Engineer: How does a small helical binder cover greasy side chains while also satisfying the charged and polar groups among them? That is the problem at this site on the biotin carboxyl carrier protein of bacterial acetyl-CoA carboxylase.

The target sequence is: MSNEFTVEQLQELIKCAAENKIGEFLYEDENVKLRIRGPQTAALPVVPVQTEAAALAAQAAVQPQAAAPAQEEKPAGNAIVSPIVGTFYAAPGPDKDPFVKVGQHIAEGDIVFIIESMKVMNEVPADKSGTVVEILVENGEGVEFGQPILRLE

The starting minibinder, 70 residues long, is: SELARIRRRVRRLRRLVYILDKFIDVVEEMMEKDPGSEYLKYMRMDLAFNLMRARKRLQAAEAEEARLAN

Predicted complex (target, then binder):
């Protein structure tokens, strides 16, 4: 009996864990200890309820209020932008506090968000100082080169 | 010895980095077949941060190895 699993065997285990939506996967052998978390068991108000709500919204075209449309394409005059294409993360981990919050003053050189590209996390320093008045993207959202992320004043 | 200990740590961290990279590959493949899964998006995000942390630890361990090999 082998003392440790091969990488291929571990890949099959993680696939099985993901297919069954397990809240936590732990693996340990003589060389490696690894813990991976999914969203937790509280049957997260997994907005898949909103998938159903999206179907419901289609039938309930009588939305009582049009709260959201919103948007303005905000001109990015005073903004920190993404330097690369990738995925935006506001915090240094899924269960960590964000680097910056609305109302917070940042200085040039402060790390303000992460853009992940091809499995590499790129910490982005502010290229100017200012007070954050808006965060224009959501955690886990894809962004393009030059896309405004933080609006300052 | 200290050098032998740090070399074991480097080897273990390299294996961890390799495993995490391969786990992301599997989850991304699953996400292609189920692109709306919030579960898989979260799992991929968790894996990516684990990989970043493992890479930082590996870099630090490699620097210490180089220092001790002098």
């Amino acid at each position: 009996m082998s003392n440790e699993f091969t990488v291929e065997q571990l890949q099959e285990l993680i696939k099985c864990a993901a297919e069954n939506k397990i809240g936590e996967f732990l693996y340990e052998d003589e060389n490696v200890k690894l813990r991976i978390r999914g969203p937790q068991t509280a049957a997260l108000p997994v907005v898949p309820v909103q998938t159903e709500a999206a179907a419901l919204a289609a039938q309930a075209a009588v939305q009582p209020q049009a709260a959201a449309p919103a948007q303005e394409e905000k001109p990015a005059g005073n903004a920190i932008v993404s330097p690369i294409v990738g995925t935006f993360y506001a915090a240094p981990g899924p269960d960590k506090d964000p680097f910056v919050k609305v109302g917070q003053h940042i200085a040039e050189g402060d790390i303000v968000f992460i853009i992940e590209s091809m499995k590499v996390m790129n910490e982005v320093p502010a290229d100017k100082s200012g007070t954050v008045v808006e965060i224009l993207v959501e955690n886990g959202e894809g962004v393009e080169f030059g896309q405004p992320i933080l609006r300052l004043e | 010895s200290e050098l032998a200990r740090i070399r074991r740590r480097v080897r273990r961290l390299r294996r961890l980095v390799y495993i995490l990279d391969k786990f992301i590959d599997v989850v991304e493949e699953m996400m292609e077949k189920d692109p709306g899964s919030e579960y898989l998006k979260y799992m991929r995000m968790d894996l990516a941060f684990n990989l970043m942390r493992a890479r930082k630890r590996l870099q630090a361990a490699e620097a210490e190895e180089a220092r001790l090999a002098n």

Analyst: All structures and binding outcomes here are computed predictions, not measurements. The binder's first helix lies against a nonpolar patch that includes target Leu10, Ile14, Leu34 and Ile36. Its second helix shares that patch and reaches another around target Tyr89, Ile114 and Met121. Each step is compared with the working design, meaning the best one so far.

Engineer: Does Leu47Ile, in the second helix, raise predicted binding?

Analyst: It does, by a large margin, and it enters the working design. Both side chains rest against target Ile36, but with isoleucine, binder Asn50 also meets Ile36 and binder Asp46 forms a salt bridge with target Arg37. Isoleucine branches closer to the backbone, which may let the helix settle better against this target strand.

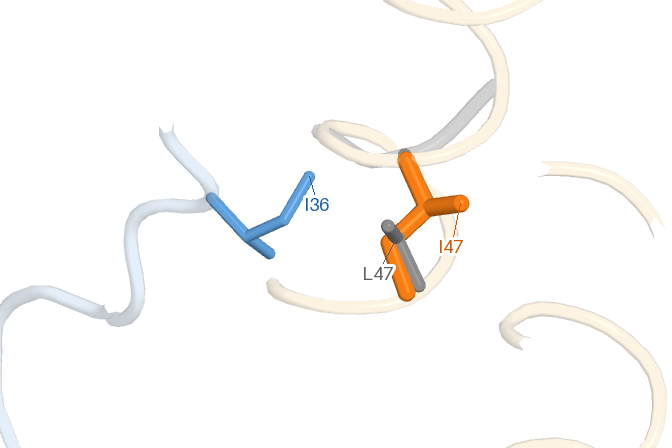
Leu47Ile is shown with the old side chain in gray, the new one in orange and target Ile36 in blue. In every panel, a dashed line is a polar contact in that particular model; the discussion ignores those that don't recur across predictions.

Engineer: Is Asp21Glu/Phe23Leu, in the first helix, modelled as tighter or looser?

Analyst: Far looser, so it is dropped. Binder Phe23 sits among target Leu10, Gln11, Ile14, Phe25, Leu34 and Ile36, and the smaller leucine no longer reaches Phe25 or Ile36. Glutamate at position 21 loses the salt bridge to target Lys119, although binder Glu28 picks one up. An underfilled hydrophobic patch is a plausible cause, but either substitution could contribute.

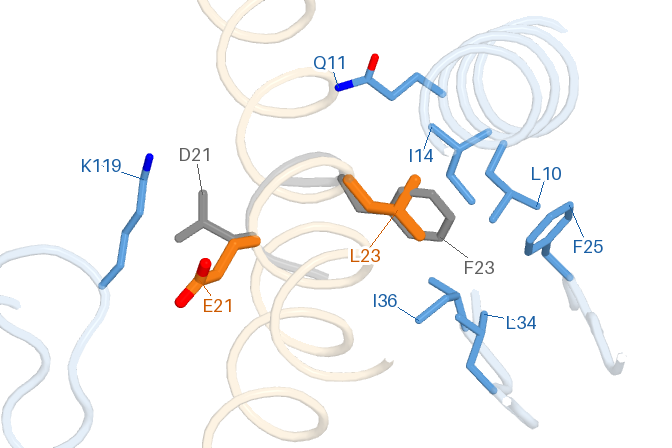
Asp21Glu/Phe23Leu is shown with target Leu10, Gln11, Ile14, Phe25, Leu34, Ile36 and Lys119.

Engineer: Would Lys22Ala/Phe23Ser be worth keeping?

Analyst: No, predicted binding falls sharply. Binder Lys22 lies along target Val7 and Gln11, with a backbone hydrogen bond to the latter, whereas alanine only grazes them. Serine retains just a faint touch on target Ile14, and binder Met43 loses that residue too. Removing so much nonpolar surface probably hollows out the interface, though the two effects cannot be separated.

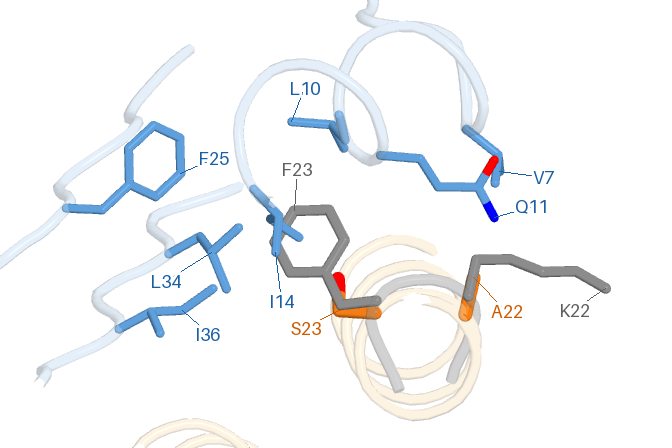
Lys22Ala/Phe23Ser is shown with target Val7, Leu10, Gln11, Ile14, Phe25, Leu34 and Ile36.

Engineer: Does Val26Leu improve binding in the prediction?

Analyst: It doesn't; it lowers it, and valine stays. From the first helix, valine meets target Gln11, Ile14 and Lys15. Leucine loses Ile14 despite being larger, while the contact of binder Met30 with target Glu19 and the salt bridge to target Arg37 also go. This suggests that a compact side chain fits better against the target helix.

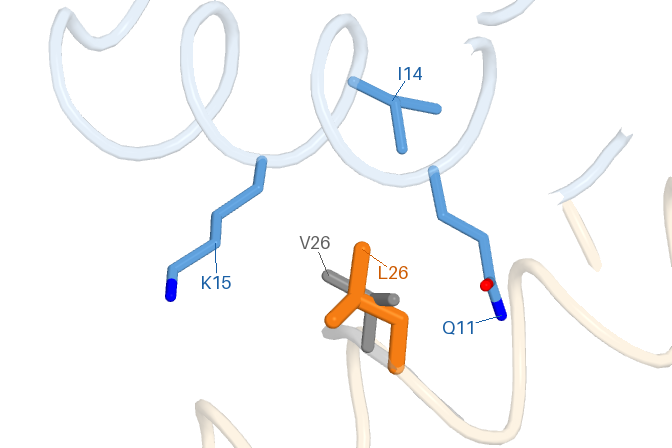
Val26Leu is shown beside target Gln11, Ile14 and Lys15.

Engineer: Is Val26Thr/Ile47Leu expected to bind more tightly or more loosely?

Analyst: Much more loosely, so the working design stands. Threonine hydrogen bonds to target Gln11 and keeps Ile14, but loses Lys15. Restoring leucine at position 47 preserves contact with target Ile36, yet the gains made by binder Asp46 and Asn50 in the first step disappear. That step makes the reversal the likely cause, leaving threonine's own effect open.

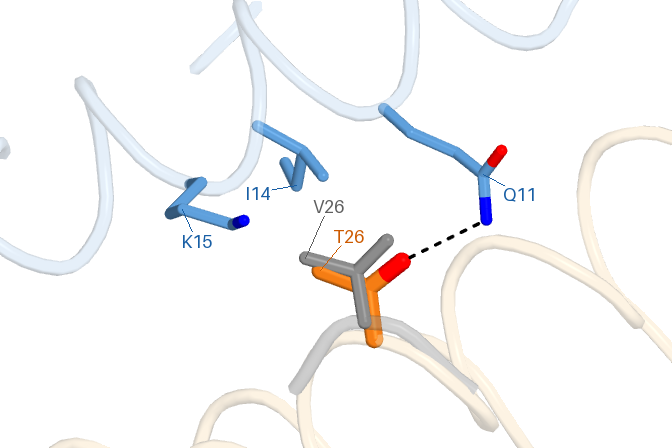
Val26Thr is shown beside target Gln11, Ile14 and Lys15.

Engineer: Would Arg12Thr/Phe49Met be worth adopting?

Analyst: No, computed binding declines steeply. In the first helix, threonine touches target Asn31 and Val32 but lacks arginine's hydrogen bond to Asn31. In the second, methionine keeps target Tyr89, Pro92, Ile114 and Met121 but loses Ala91 and Gly93. A flat ring may cover that loop better than a flexible chain, although neither substitution is tested alone.

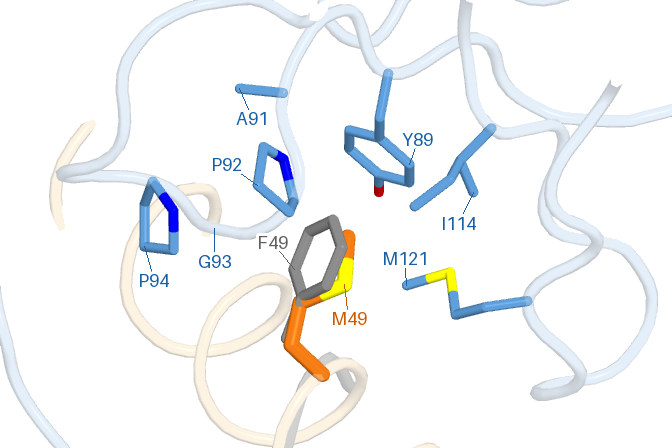
Phe49Met is shown with target Tyr89, the loop from Ala91 to Pro94, Ile114 and Met121.

Engineer: Does Val26Thr/Met52His raise predicted binding?

Analyst: It does, and both join Ile47 in the working design. Threonine hydrogen bonds to target Gln11 while touching both Ile14 and Lys15. Histidine, in the second helix, meets target Met121 as methionine did, and binder Arg12 gains a hydrogen bond to the backbone of target Glu30. Threonine offers valine's shape with a hydroxyl, which may suit this partly polar spot, but the credit belongs to the pair.

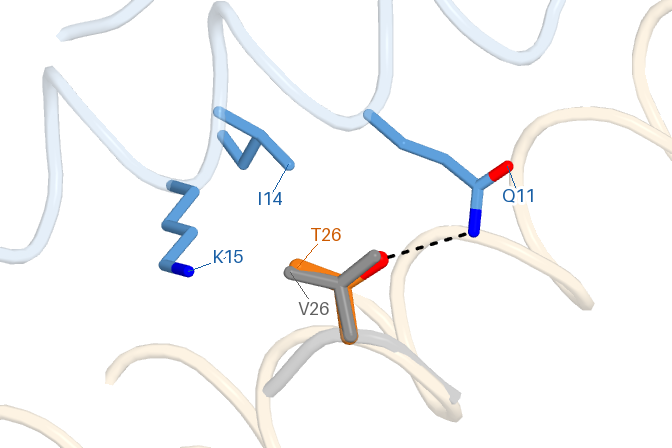
Val26Thr is shown with target Gln11, Ile14 and Lys15.

Engineer: Against that working design, is Tyr18His tighter or looser?

Analyst: Neither; predicted affinity is about the same, and tyrosine stays. Either ring at this first-helix position leans on target Val7, so the smaller one seems sufficient. Binder Asp21 gains a backbone hydrogen bond with target Lys119, while binder Arg12 loses its bond to target Glu30.

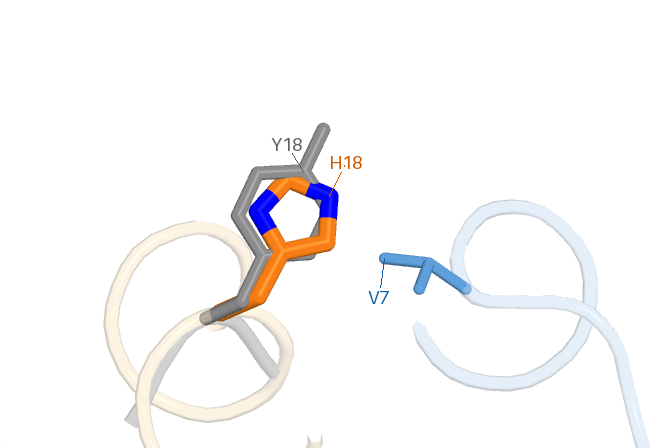
Tyr18His is shown beside target Val7.

Engineer: Would Ile6Ala/Lys56Arg earn a place?

Analyst: Not especially; modelled binding hardly changes, and neither is kept. Position 6, early in the first helix, has no lasting hold on the target with either side chain. Lys56, in the second, only brushes target Glu123, and arginine here finds no stable partner, so there seems little to lose.

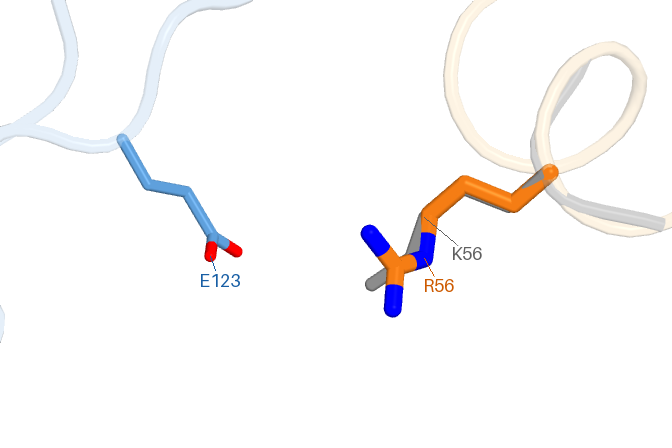
Lys56Arg is shown with target Glu123.

Engineer: Does Met31Arg strengthen the predicted interaction?

Analyst: It doesn't; the prediction is flat, and methionine remains. Neither side chain engages the target from this part of the first helix, so the added charge has no evident partner.

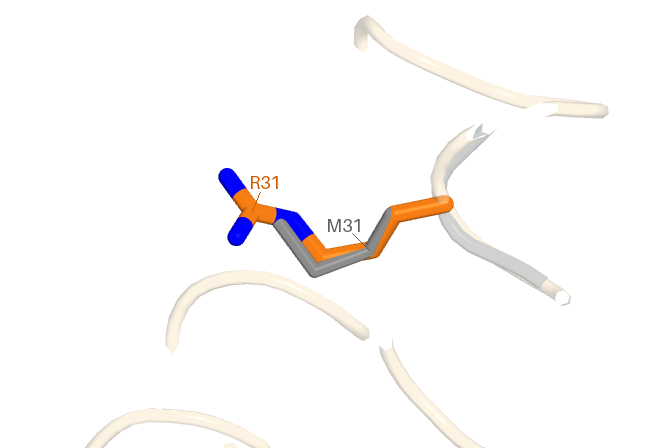
Met31Arg is shown, with no target residue close enough to draw.

Engineer: Is Lys56Arg alone tighter or looser?

Analyst: Neither; computed affinity roughly matches the working design, which keeps lysine. This time arginine does form a salt bridge with target Glu123. Such a pair may gain little over what both charges already get from water, though the contacts alone do not explain the result.

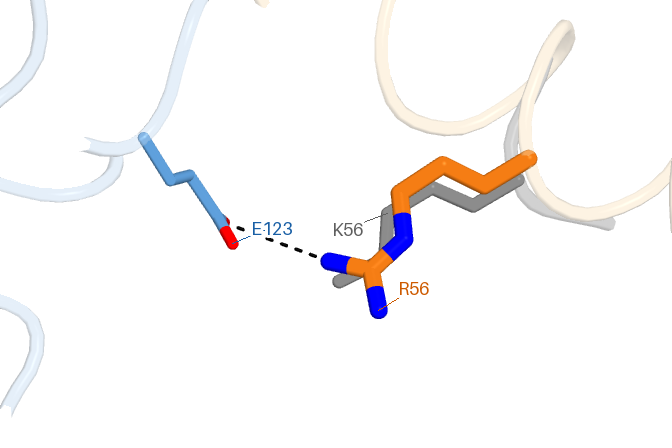
Lys56Arg is shown beside target Glu123.

Engineer: Would Tyr18His/Glu32Ala be worth carrying forward?

Analyst: Not really; predicted binding barely moves. Histidine preserves the contact with target Val7, and the hydrogen bond to target Glu30 again goes. Binder position 32, in the first helix, stays clear of the target as glutamate or alanine, so its charge appears dispensable.

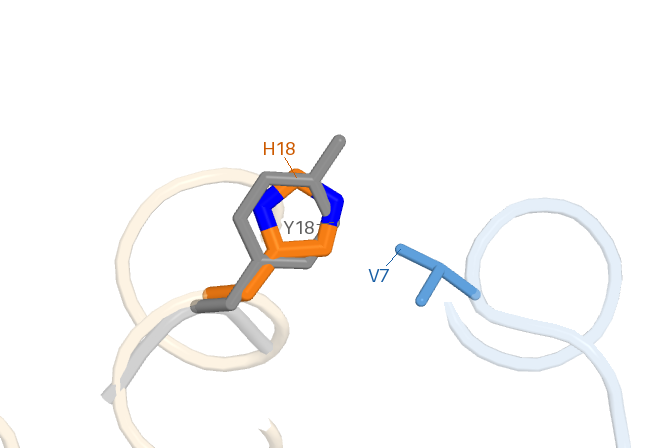
Tyr18His is shown with target Val7.

Engineer: Does Gln59Ala increase modelled binding?

Analyst: No, it stays level, and glutamine is retained. Neither residue makes a persistent contact from this far along the second helix. The salt bridge between binder Asp46 and target Arg37 disappears without evident cost, which suggests that it alone cannot account for the benefit of Ile47.

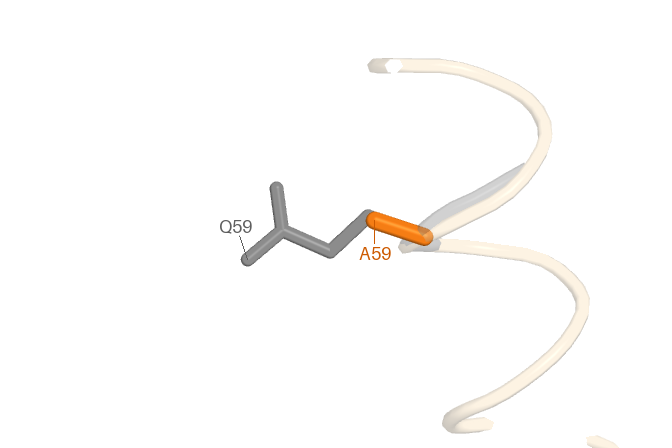
Gln59Ala is shown, with no target residue near enough to appear.

Engineer: Is Met43Asp predicted to be tighter or looser?

Analyst: Far looser, and it is discarded. Methionine reaches from the second helix to target Ile14 and Ala18. Aspartate leaves both, instead meeting target Ile36 and Arg37 and hydrogen bonding to the Arg37 backbone. The binder shifts its position, and its Arg12 loses target Glu30 and Asn31. A short, charged side chain is probably a poor match for the nonpolar surface that methionine covers, and the new hydrogen bond does not compensate.

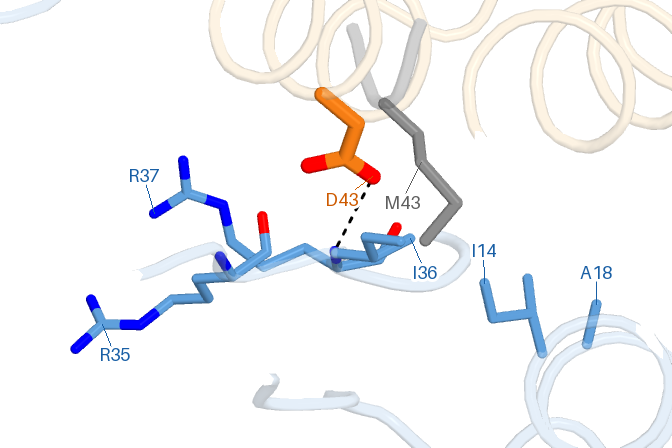
Met43Asp is shown with target Ile14, Ala18, Arg35, Ile36 and Arg37.

Engineer: Would Tyr18His/Lys56Arg be worth keeping?

Analyst: Not especially; expected binding is much the same, so both are left out. Histidine still meets target Val7, and the new arginine has no settled partner. Binder Arg15 gains salt bridges to target Glu4 and Asp29 while the bond to target Glu30 is lost, so extra charge pairs again bring no clear gain.

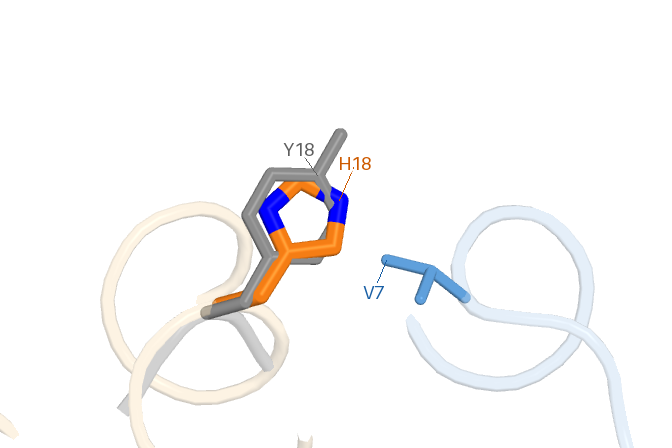
Tyr18His is shown next to target Val7.

Engineer: Does Ile6Ala/Tyr18His raise computed binding?

Analyst: It doesn't; the result is flat and the working design is unchanged. Alanine stays off the target, and histidine keeps target Val7. Binder Arg15 pairs with target Glu4 and binder Leu16 reaches target Val32, while the Glu30 bond goes. These look like minor rearrangements at the interface's edge.

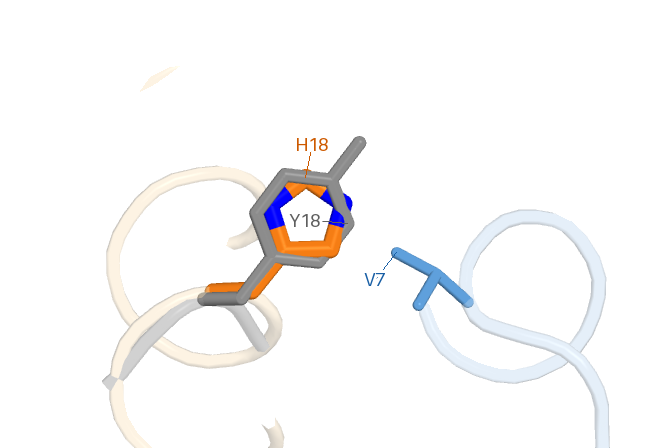
Tyr18His is shown alongside target Val7.

Engineer: Is Tyr18His/Glu28Asp tighter or looser?

Analyst: Neither, by prediction, and it is set aside. The Val7 contact persists, and neither acid at first-helix position 28 holds the target. Binder Arg44 gains a hydrogen bond to target Tyr89, and binder Arg15 pairs with target Glu4 and Asp29. The Glu30 bond is lost, as in every His18 variant so far.

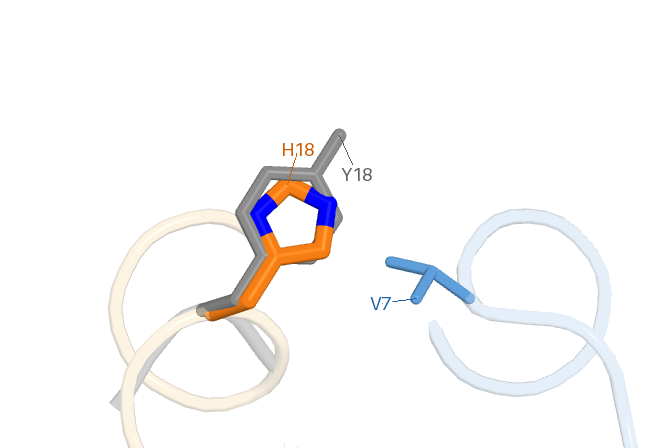
Tyr18His is shown near target Val7.

Engineer: Would Ile6Ala be worth adopting alone?

Analyst: Not for predicted binding, which scarcely changes. Neither side chain engages the target and no other contact changes, consistent with a position outside the interface.

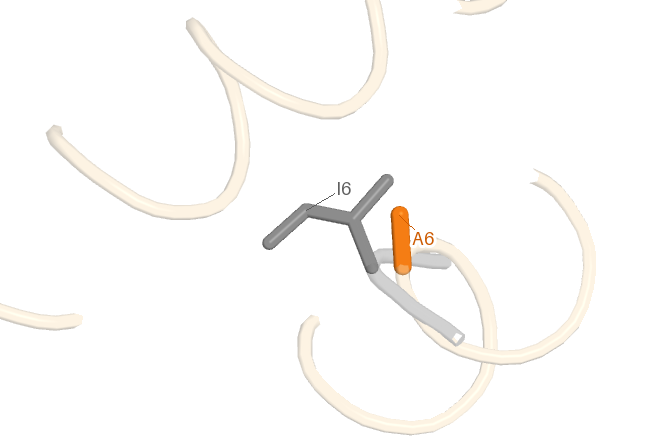
Ile6Ala is shown, with no target residue within drawing distance.

Engineer: Does Ile6Ala/Glu28Asp improve modelled binding?

Analyst: It doesn't; the outcome is about even, and neither is adopted. Both positions remain without a regular target partner. Binder Met45 gains contacts with target Gly93 and Asn139, apparently to little effect.

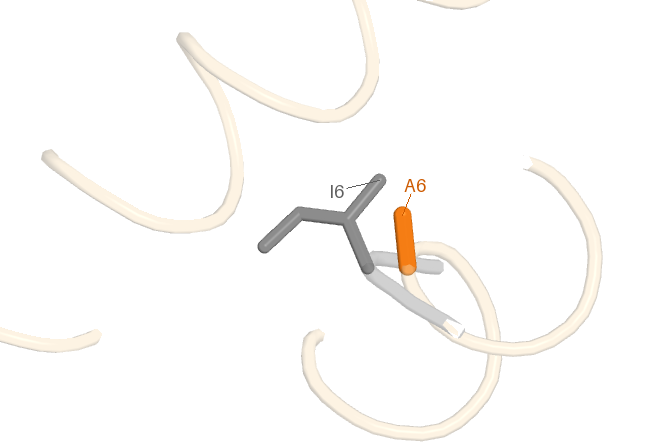
Ile6Ala is shown, with no target residue close enough to include.

Engineer: Which design comes out best overall?

Analyst: The one carrying Val26Thr/Leu47Ile/Met52His. It is predicted to bind far better than the start, and its interface is modelled with confidence.

Its sequence is: SELARIRRRVRRLRRLVYILDKFIDTVEEMMEKDPGSEYLKYMRMDIAFNLHRARKRLQAAEAEEARLAN

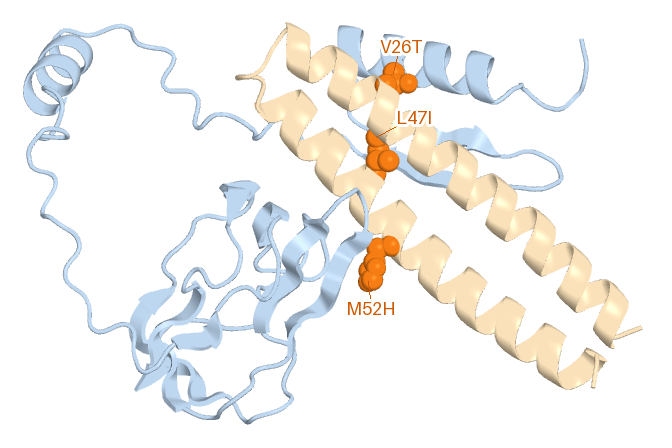
The whole final complex is shown with the target in pale blue, the binder in pale orange and the side chains of Val26Thr/Leu47Ile/Met52His as orange spheres.

Engineer: What does this target want from a binder?

Analyst: The predictions favor a closely fitted nonpolar core. The clearest evidence is for isoleucine at binder position 47, against target Ile36, and methionine over aspartate at 43, against target Ile14 and Ala18. They also favor keeping phenylalanine at 23 and 49, one on each hydrophobic patch, along with Arg12, Asp21 and Lys22, although those five are changed only in pairs. Position 26 seems to suit a small side chain branched near the backbone, with threonine toward target Gln11 favored in combination with His52 against target Met121.

They argue against putting an acid at 43, placing leucine at 26 or 47, or giving up either phenylalanine ring. The substitutions tried at binder positions 6, 18, 28, 31, 32, 56 and 59 make little predicted difference, even when new salt bridges appear. Side-chain shape in the core appears to matter more here than added charge pairs around the rim.